Interface mutations in a minibinder against bacterial DNA gyrase

The target was bacterial DNA gyrase, possibly a single domain of it, with the sequence: MSEDRKNVYVTLHKDFVRTDIEYADRATGETRTFNSVTLPKGTVIDGTDVGYYQFSPLFVNPSRFKGEGYRDIPLLANREVRLSKTVLDNQGKPVMGEDGKPMRDTVYAMPAQIKGALDEARSRYLQAQAKTRDERTLAQRASDARSGASELANEHAPFDSRNR

The starting minibinder had the sequence: SDYKKYYSPEEIKEMEENARFLVENARRNEKFKGYSDEEIFRLVRDELLYSYGGESGPAFLSLMESSIRKALRQ

In silico complex, binder last:
């Protein structure tokens, strides 16, 4: 029963969240909007890397639990989230379906799976960053002292594996 | 519609909890500041319809809408 199940928040840096993306309603020509959340590379669910898969929540809130730059996405614990990604051909172009729309590859996952996979991916990212710092040479440490950049890099992108 | 004939007490409680959760999130969202209860009802209805994709029967709609209305009264 539901006493042990809690609805959850997925929290991600704003770089993974786009809001109010405009499109024209095909039937009416009206401008409508949607939100898109993109899962980071290295998010592994049931052995599959679902990095770059997306879902489209109606509610995206500024995070109350992390600082500026983070978003909270409320998810219903008892409902699967449909994660999808555009299918690309060998040249990086969308493969089109019979309906004239880009084909999507779809994975369904429970909110708890998504949150757990994100937590694990964050842990691996932070662990990898700590190892890199420990292996720096003496010359690099002297260079870093002159630049003063190390702390900003860690604060700026704790979950982001892209070069920033 | 009498949705109690079609849904267990656990399913009803679950929908009620989901509606409450979404109403709370809609009310704290700055994009929806100043929205009336009816406007919040429509937002939460749309999100539940999306999350419960494929459900459209009268009993489901009655349970969902009743649950949102209950949440708005809190």
């Amino acid at each position: 029963m539901s006493e042990d199940r809690k609805n959850v928040y997925v929290t991600l840096h704003k770089d993974f969240v786009r809001t109010d993306i405009e499109y024209a309603d095909r039937a009416t020509g009206e401008t409508r909007t949607f939100n898109s959340v993109t899962l980071p590379k290295g998010t592994v669910i049931d052995g599959t890397d679902v990095g770059y898969y997306q879902f489209s929540p109606l509610f995206v809130n500024p995070s109350r639990f992390k600082g500026e730059g983070y978003r909270d996405i409320p998810l219903l614990a008892n409902r699967e989230v449909r994660l999808s990604k555009t299918v690309l051909d060998n040249q990086g172009k969308p493969v089109m379906g019979e309906d004239g729309k880009p084909m999507r590859d779809t994975v369904y996952a429970m909110p708890a799976q998504i949150k757990g996979a994100l937590d694990e991916a964050r842990s691996r990212y932070l662990q990898a960053q700590a190892k890199t710092r420990d292996e720096r040479t003496l010359a690099q440490r002297a260079s870093d002292a002159r630049s003063g950049a190390s702390e900003l890099a860690n604060e700026h992108a704790p979950f982001d594996s892209r070069n920033r | 519609s009498d949705y109690k004939k079609y849904y267990s007490p656990e399913e009803i409680k679950e929908m009620e909890e989901n509606a409450r959760f979404l109403v709370e999130n809609a009310r704290r969202n700055e994009k929806f500041k100043g929205y009336s209860d009816e406007e919040i009802f429509r937002l939460v209805r749309d999100e539940l319809l999306y999350s419960y994709g494929g459900e459209s029967g009268p009993a489901f709609l009655s349970l969902m809408e009743s649950s949102i209305r209950k949440a708005l009264r809190q």

All structures and binding outcomes described here were computational predictions, and none was measured experimentally.

The first variant carried E47F, which left predicted binding essentially unchanged. In helix 3 of the binder, Glu47 had rested against the target's Leu58 and Phe59. Phenylalanine kept Leu58 and exchanged Phe59 for the target's Leu76, apparently an even trade between nonpolar partners. The starting design remained the parent sequence.

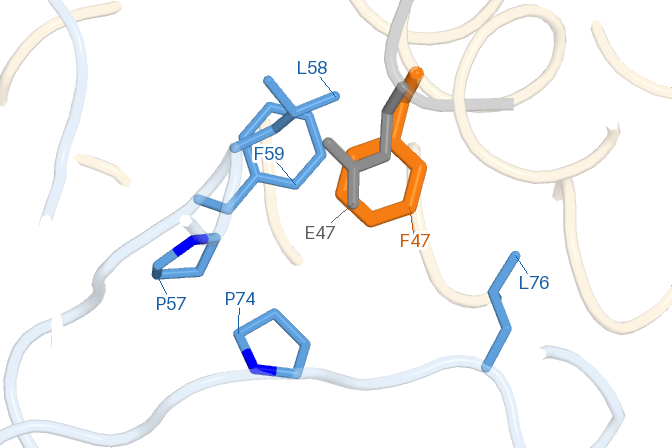
E47F near target Leu58, Phe59 and Leu76, with the old side chain in gray, the new one in orange and target residues in blue. Each close-up shows one of several predicted models, with close polar atoms joined by dashes; the text goes by what most predictions agree on, which may be fewer bonds.

N25E, in helix 2, was predicted to stabilize the complex. Like asparagine, glutamate hydrogen-bonded to the target's Tyr9 and Asn61 and lay against Tyr9 and Pro74. The pose shifted, however: binder Tyr50 reached target Ser56 and bonded to its backbone, while binder Asn18 and Tyr52 lost hydrogen bonds to target Asn7 and Asn78, respectively. The gain may therefore have come from a longer side chain reseating the binder. This variant became the parent sequence.

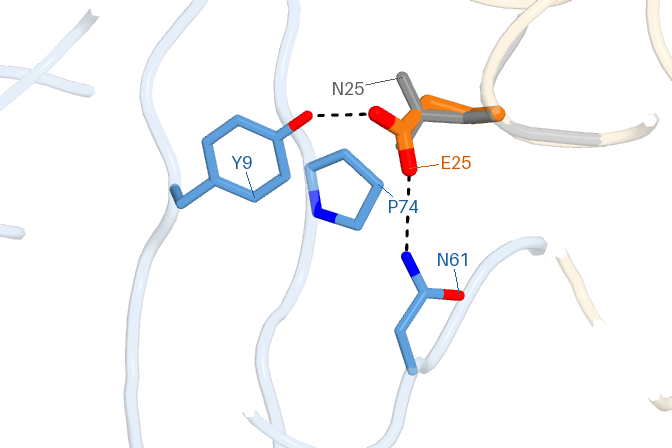
N25E with target Tyr9, Asn61 and Pro74, the old binder laid onto the new pose.

Together, E47M and Y52W were computed to be strongly unfavorable. In the parent sequence, Glu47 contacted target Leu58 and Phe59 and hydrogen-bonded to the Leu58 backbone, while Tyr52 leaned on target Arg79. The variant could not be placed reliably on the target, so neither helix 3 mutation could be singled out, and both were discarded.

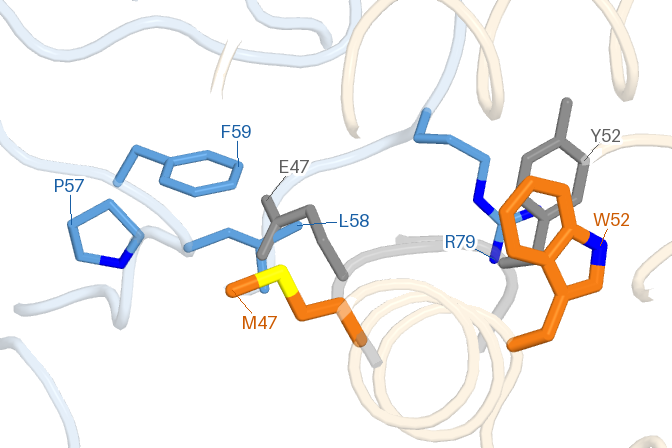
E47M and Y52W with target Leu58, Phe59 and Arg79.

With N18D in helix 2, predicted binding stayed about the same. Aspartate preserved the contact with target Leu76 but lacked asparagine's hydrogen bond to target Asn78, and binder Tyr50 left target Ser56. These interactions thus appeared dispensable, but the mutation offered no gain and was not kept.

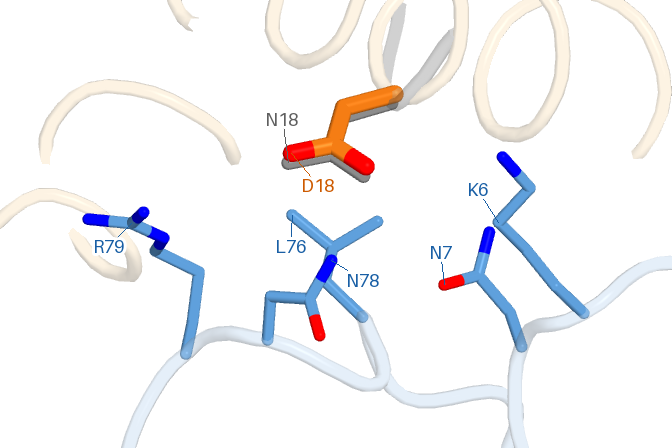
N18D with target Asn7, Leu76 and Asn78.

The mutation E47D reduced predicted binding and was dropped. Aspartate still touched target Leu58 but lost both the hydrogen bond to its backbone and the contact with target Phe59. Since the charge was conserved, and uncharged phenylalanine had been tolerated in the starting design, reach probably mattered more here than charge.

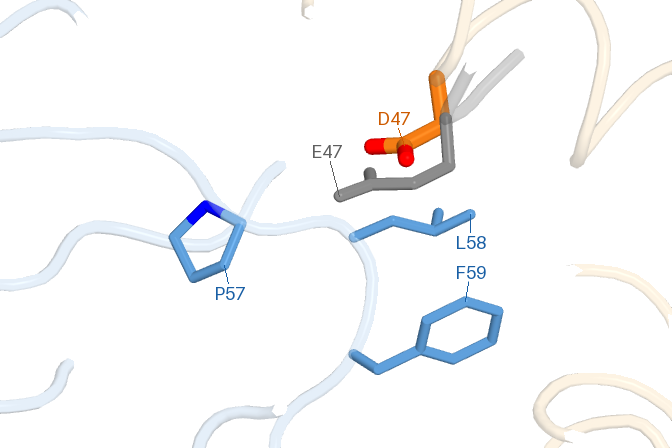
E47D beside target Pro57, Leu58 and Phe59.

Y52D was predicted to destabilize the complex and was rejected. The tyrosine ring had lain against target Arg79, whereas aspartate only grazed it and formed no salt bridge. Binder Glu47 and Tyr50 also lost their hydrogen bonds to the target backbone, although binder Asn29 gained contact with target Phe59. A broad ring seemed to suit this arginine better than a short acid.

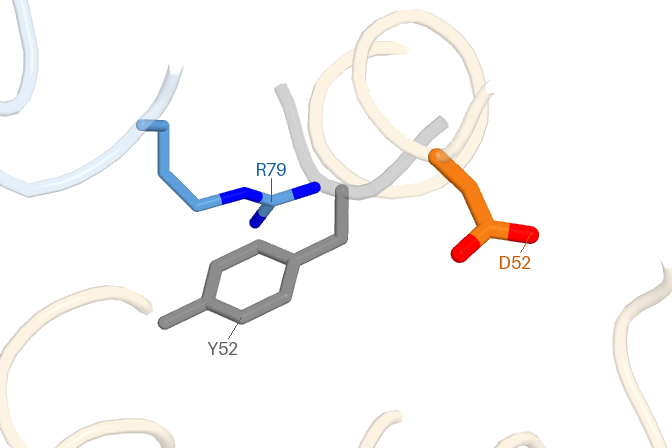
Y52D beside target Arg79.

The next variant, L43F in helix 3, was computed to be unfavorable. Both side chains contacted target Leu58, so the ring added no new partner, and binder Glu25 lost its packing against target Tyr9. The extra bulk may have disturbed the fit of the neighboring helix. Leucine was retained.

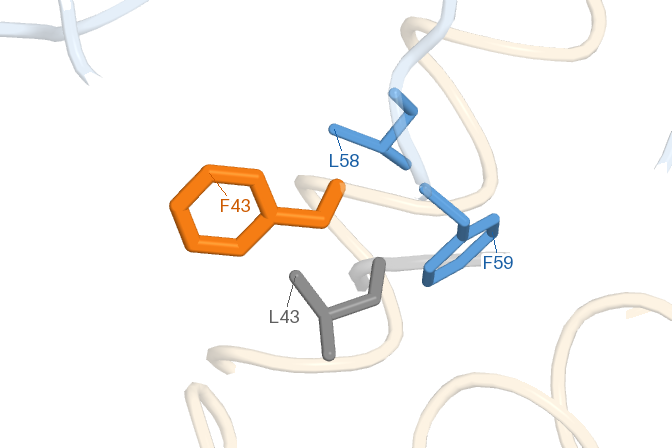
L43F near target Leu58 and Phe59.

Introducing E14H into helix 2 had no appreciable effect on predicted binding. Glutamate had rested against target Asn78, while histidine only brushed that residue and target Arg5. The original contact presumably contributed little, and the parent sequence stayed as it was.

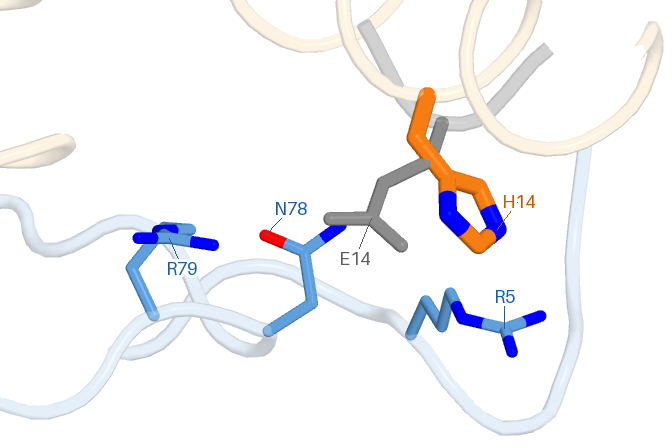
E14H with target Arg5, Asn78 and Arg79.

When F32Y was paired with Y52W, predicted binding was reduced. Both binder positions kept their target partners, Phe59 for loop residue 32 and Arg79 for residue 52. Binder Lys31 gained a hydrogen bond to target Thr33, but binder Glu47 and Tyr50 lost theirs to the target backbone, and Glu47 parted from Phe59. Those losses may explain the result, although the mutations were not tested separately. Neither was kept.

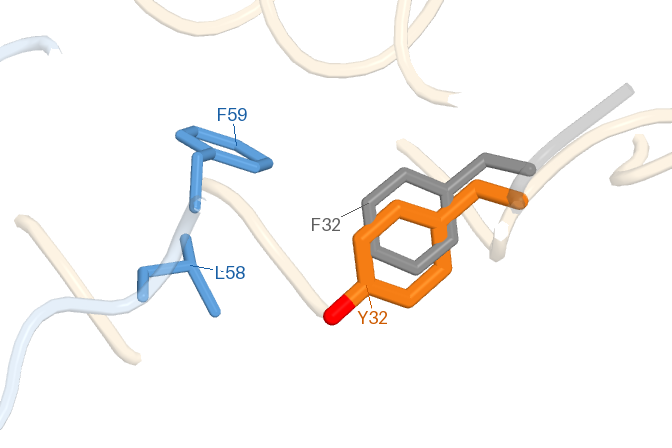
F32Y near target Leu58 and Phe59.

N18S was predicted to destabilize the complex severely and was discarded. Serine stayed against target Leu76 and lost the hydrogen bond to target Asn78, while binder Glu17 gained a salt bridge to target Lys6. Aspartate had lost the same hydrogen bond without penalty, so the contacts did not explain the drop. The smaller size of serine was one possible cause.

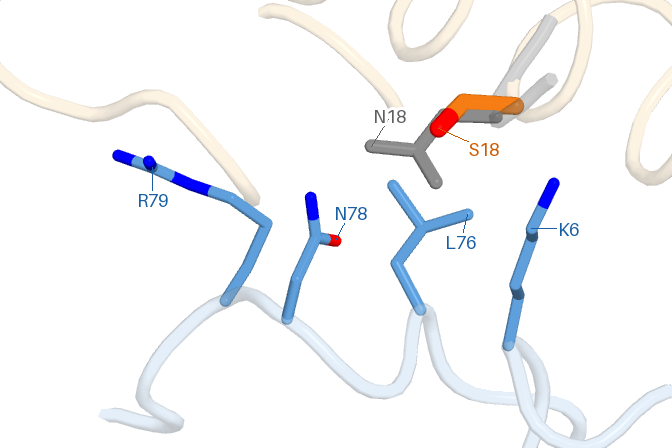
N18S with target Lys6, Leu76 and Asn78.

The combination of N29E and S51R was computed to be unfavorable. In the binder's loop, Asn29 had hydrogen-bonded to target Asn61, whereas glutamate made only marginal contact with Phe59, Val60 and Asn61. In helix 3, arginine settled against target Leu76, which serine had scarcely reached. Either the lost bond or a charge placed beside a nonpolar residue could have been responsible, and the pair was rejected.

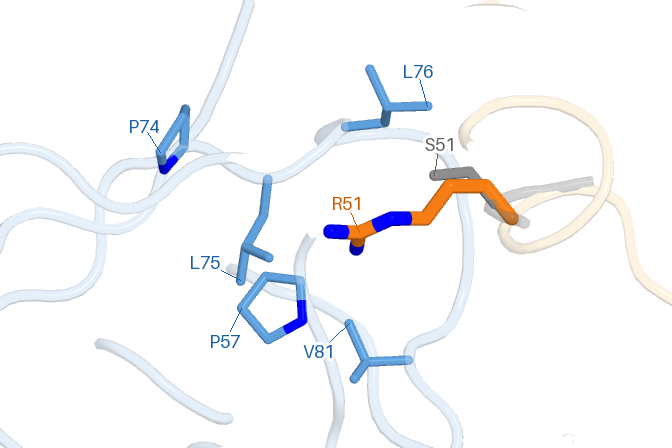
S51R with target Pro74, Leu75 and Leu76.

For L22I, in helix 2, predicted binding fell. Isoleucine contacted target Phe59 and Leu76 just as leucine had, and binder Glu14 even gained a salt bridge to target Arg79. The contacts gave no explanation, although a β-branched side chain generally fits a helix less comfortably. Leu22 was retained.

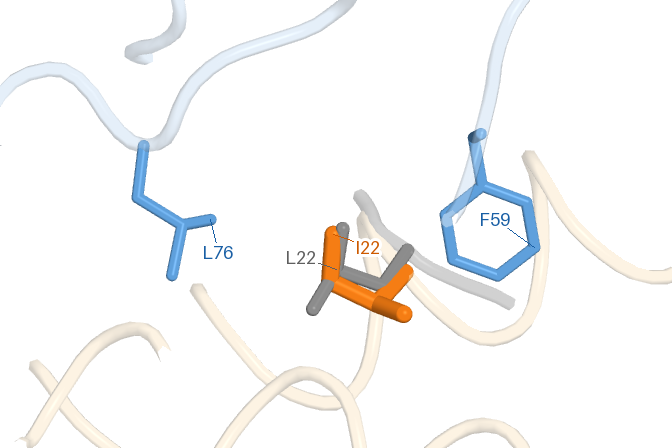
L22I with target Phe59 and Leu76.

A variant bearing A26L and Y50R was computed to be roughly neutral and was not carried forward. Leucine kept alanine's contact with target Phe59, and arginine kept tyrosine's hydrogen bond to the target Ser56 backbone without the accompanying packing. Binder Glu14 gained a salt bridge to target Arg79, but binder Phe21 and Glu25 no longer lay against target Tyr9, and binder Glu47 lost its backbone hydrogen bond. Gains and losses may have cancelled.

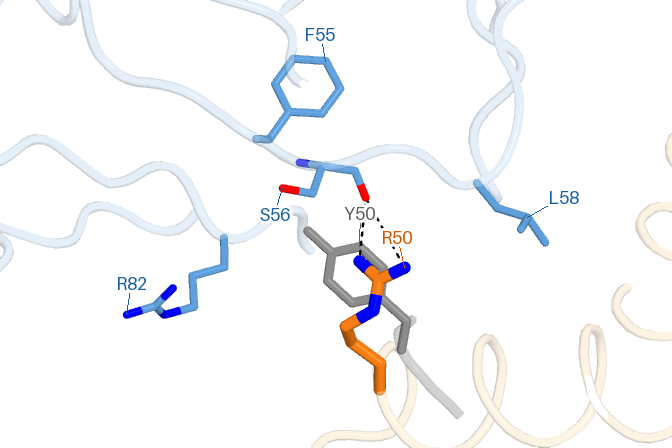
Y50R with target Ser56, Leu58 and Arg82.

E25W together with N29L improved predicted binding. Tryptophan gave up glutamate's hydrogen bonds to target Tyr9 and Asn61 and spread across target Asn7, Phe59, Pro74, Leu75 and Leu76, a largely nonpolar surface suited to an indole ring. Leu29 lost the hydrogen bond to Asn61 and only skimmed the target. Elsewhere, binder Glu14 formed a salt bridge with target Arg79, binder Asn18 and Phe21 engaged target Arg5, and binder Arg28 no longer sat near the like-charged target Arg64. Tryptophan was a plausible source of the gain but was not tested alone. Both mutations entered the parent sequence.

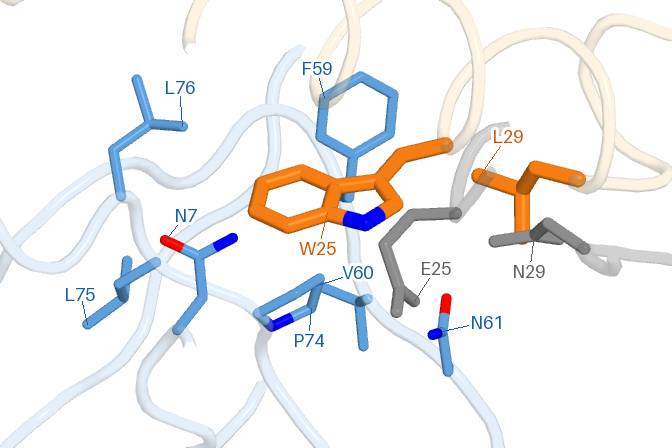
E25W and N29L with target Asn7, Phe59, Asn61, Pro74, Leu75 and Leu76.

G53R, in the loop after helix 3, was predicted to destabilize the complex. Glycine had made no consistent contact, whereas arginine formed a salt bridge with target Glu80 and lay against target Tyr108. These additions did not account for the result; the loop may have needed a backbone conformation that glycine adopts more readily. Glycine was kept.

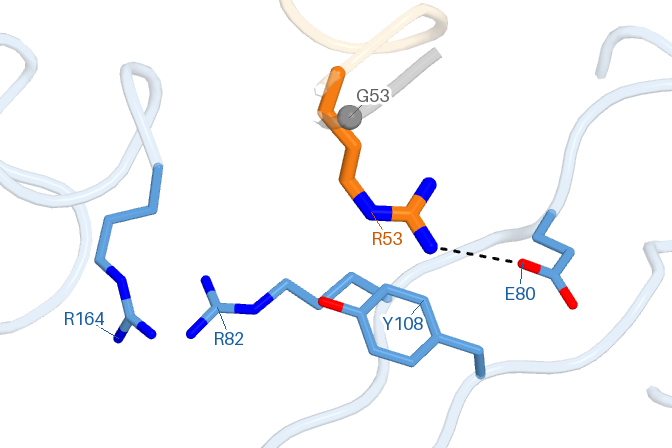
G53R with target Glu80, Arg82 and Tyr108.

The mutation L29H was computed to be favorable and was adopted into the parent sequence. Where leucine had made only glancing contact, histidine rested against target Phe59 and hydrogen-bonded to the target's Val60 backbone and Asn61. A ring bearing polar nitrogens probably suited this mixed surface. Binder Tyr50 also gained a hydrogen bond to target Ser161, while binder Leu22 lost contact with Phe59.

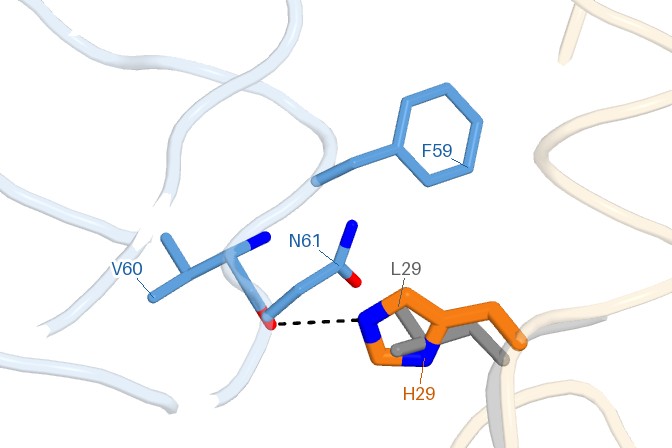
L29H beside target Phe59, Val60 and Asn61.

With E17Y and F32Y combined, predicted binding was reduced. Binder residue 17, in helix 2 and previously without a steady partner, now touched target Asn7, and residue 32 stayed against target Phe59. The pose shifted, moving binder Trp25 from target Asn7 and Leu75 toward Tyr9 and Asn61 and breaking the salt bridge between binder Arg20 and target Asp4. F32Y had now appeared in two unfavorable pairs but never alone, so its role remained uncertain. Neither mutation was kept.

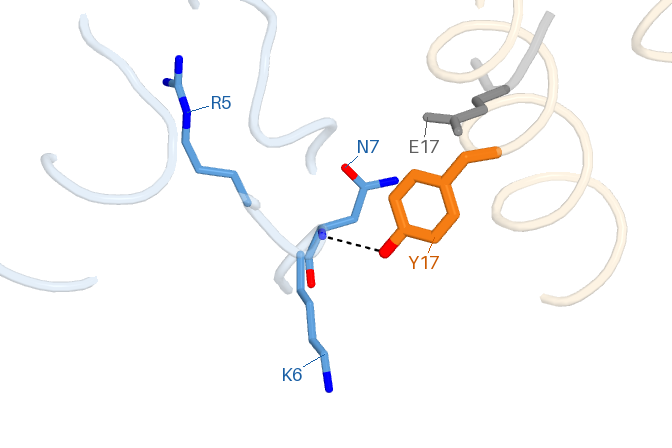
E17Y near target Arg5, Lys6 and Asn7.

The best design differed from the start by N25W and N29H. Its predicted binding was greatly improved, and its interface was modelled with confidence. Its sequence was: SDYKKYYSPEEIKEMEENARFLVEWARRHEKFKGYSDEEIFRLVRDELLYSYGGESGPAFLSLMESSIRKALRQ

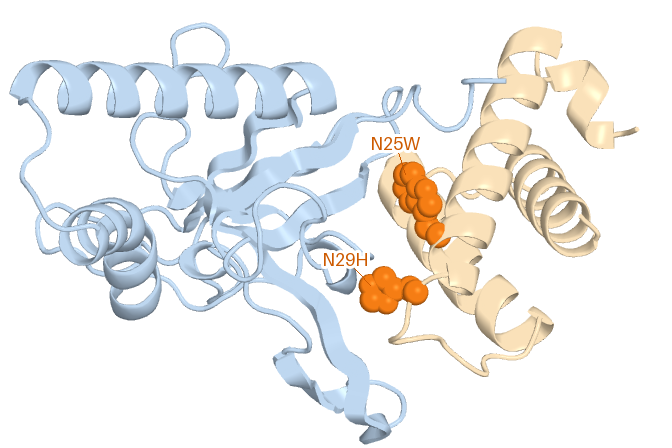
The final complex, with the target in pale blue, the binder in pale orange and the side chains that differ from the start as orange spheres.

Overall, the predictions favored a binder that covered the target's nonpolar surface around Leu58, Phe59, Pro74 and Leu76. On the binder, this meant a large aromatic residue at position 25, supported by Phe21, Leu22, Ala26, Phe32 and Leu43, and at position 29 a histidine able both to pack and to hydrogen-bond. They also favored an asparagine-sized residue at 18, more reach than aspartate at 47, tyrosine at 52 and glycine at 53. Around this core, binder Glu14, Arg20, Lys31, Asp46 and Glu47 paired with opposite charges on the target. The changes to avoid were shortening binder residues 18, 47 or 52, placing isoleucine at 22 or phenylalanine at 43, and replacing Gly53 with arginine, where a new salt bridge accompanied weaker predicted binding.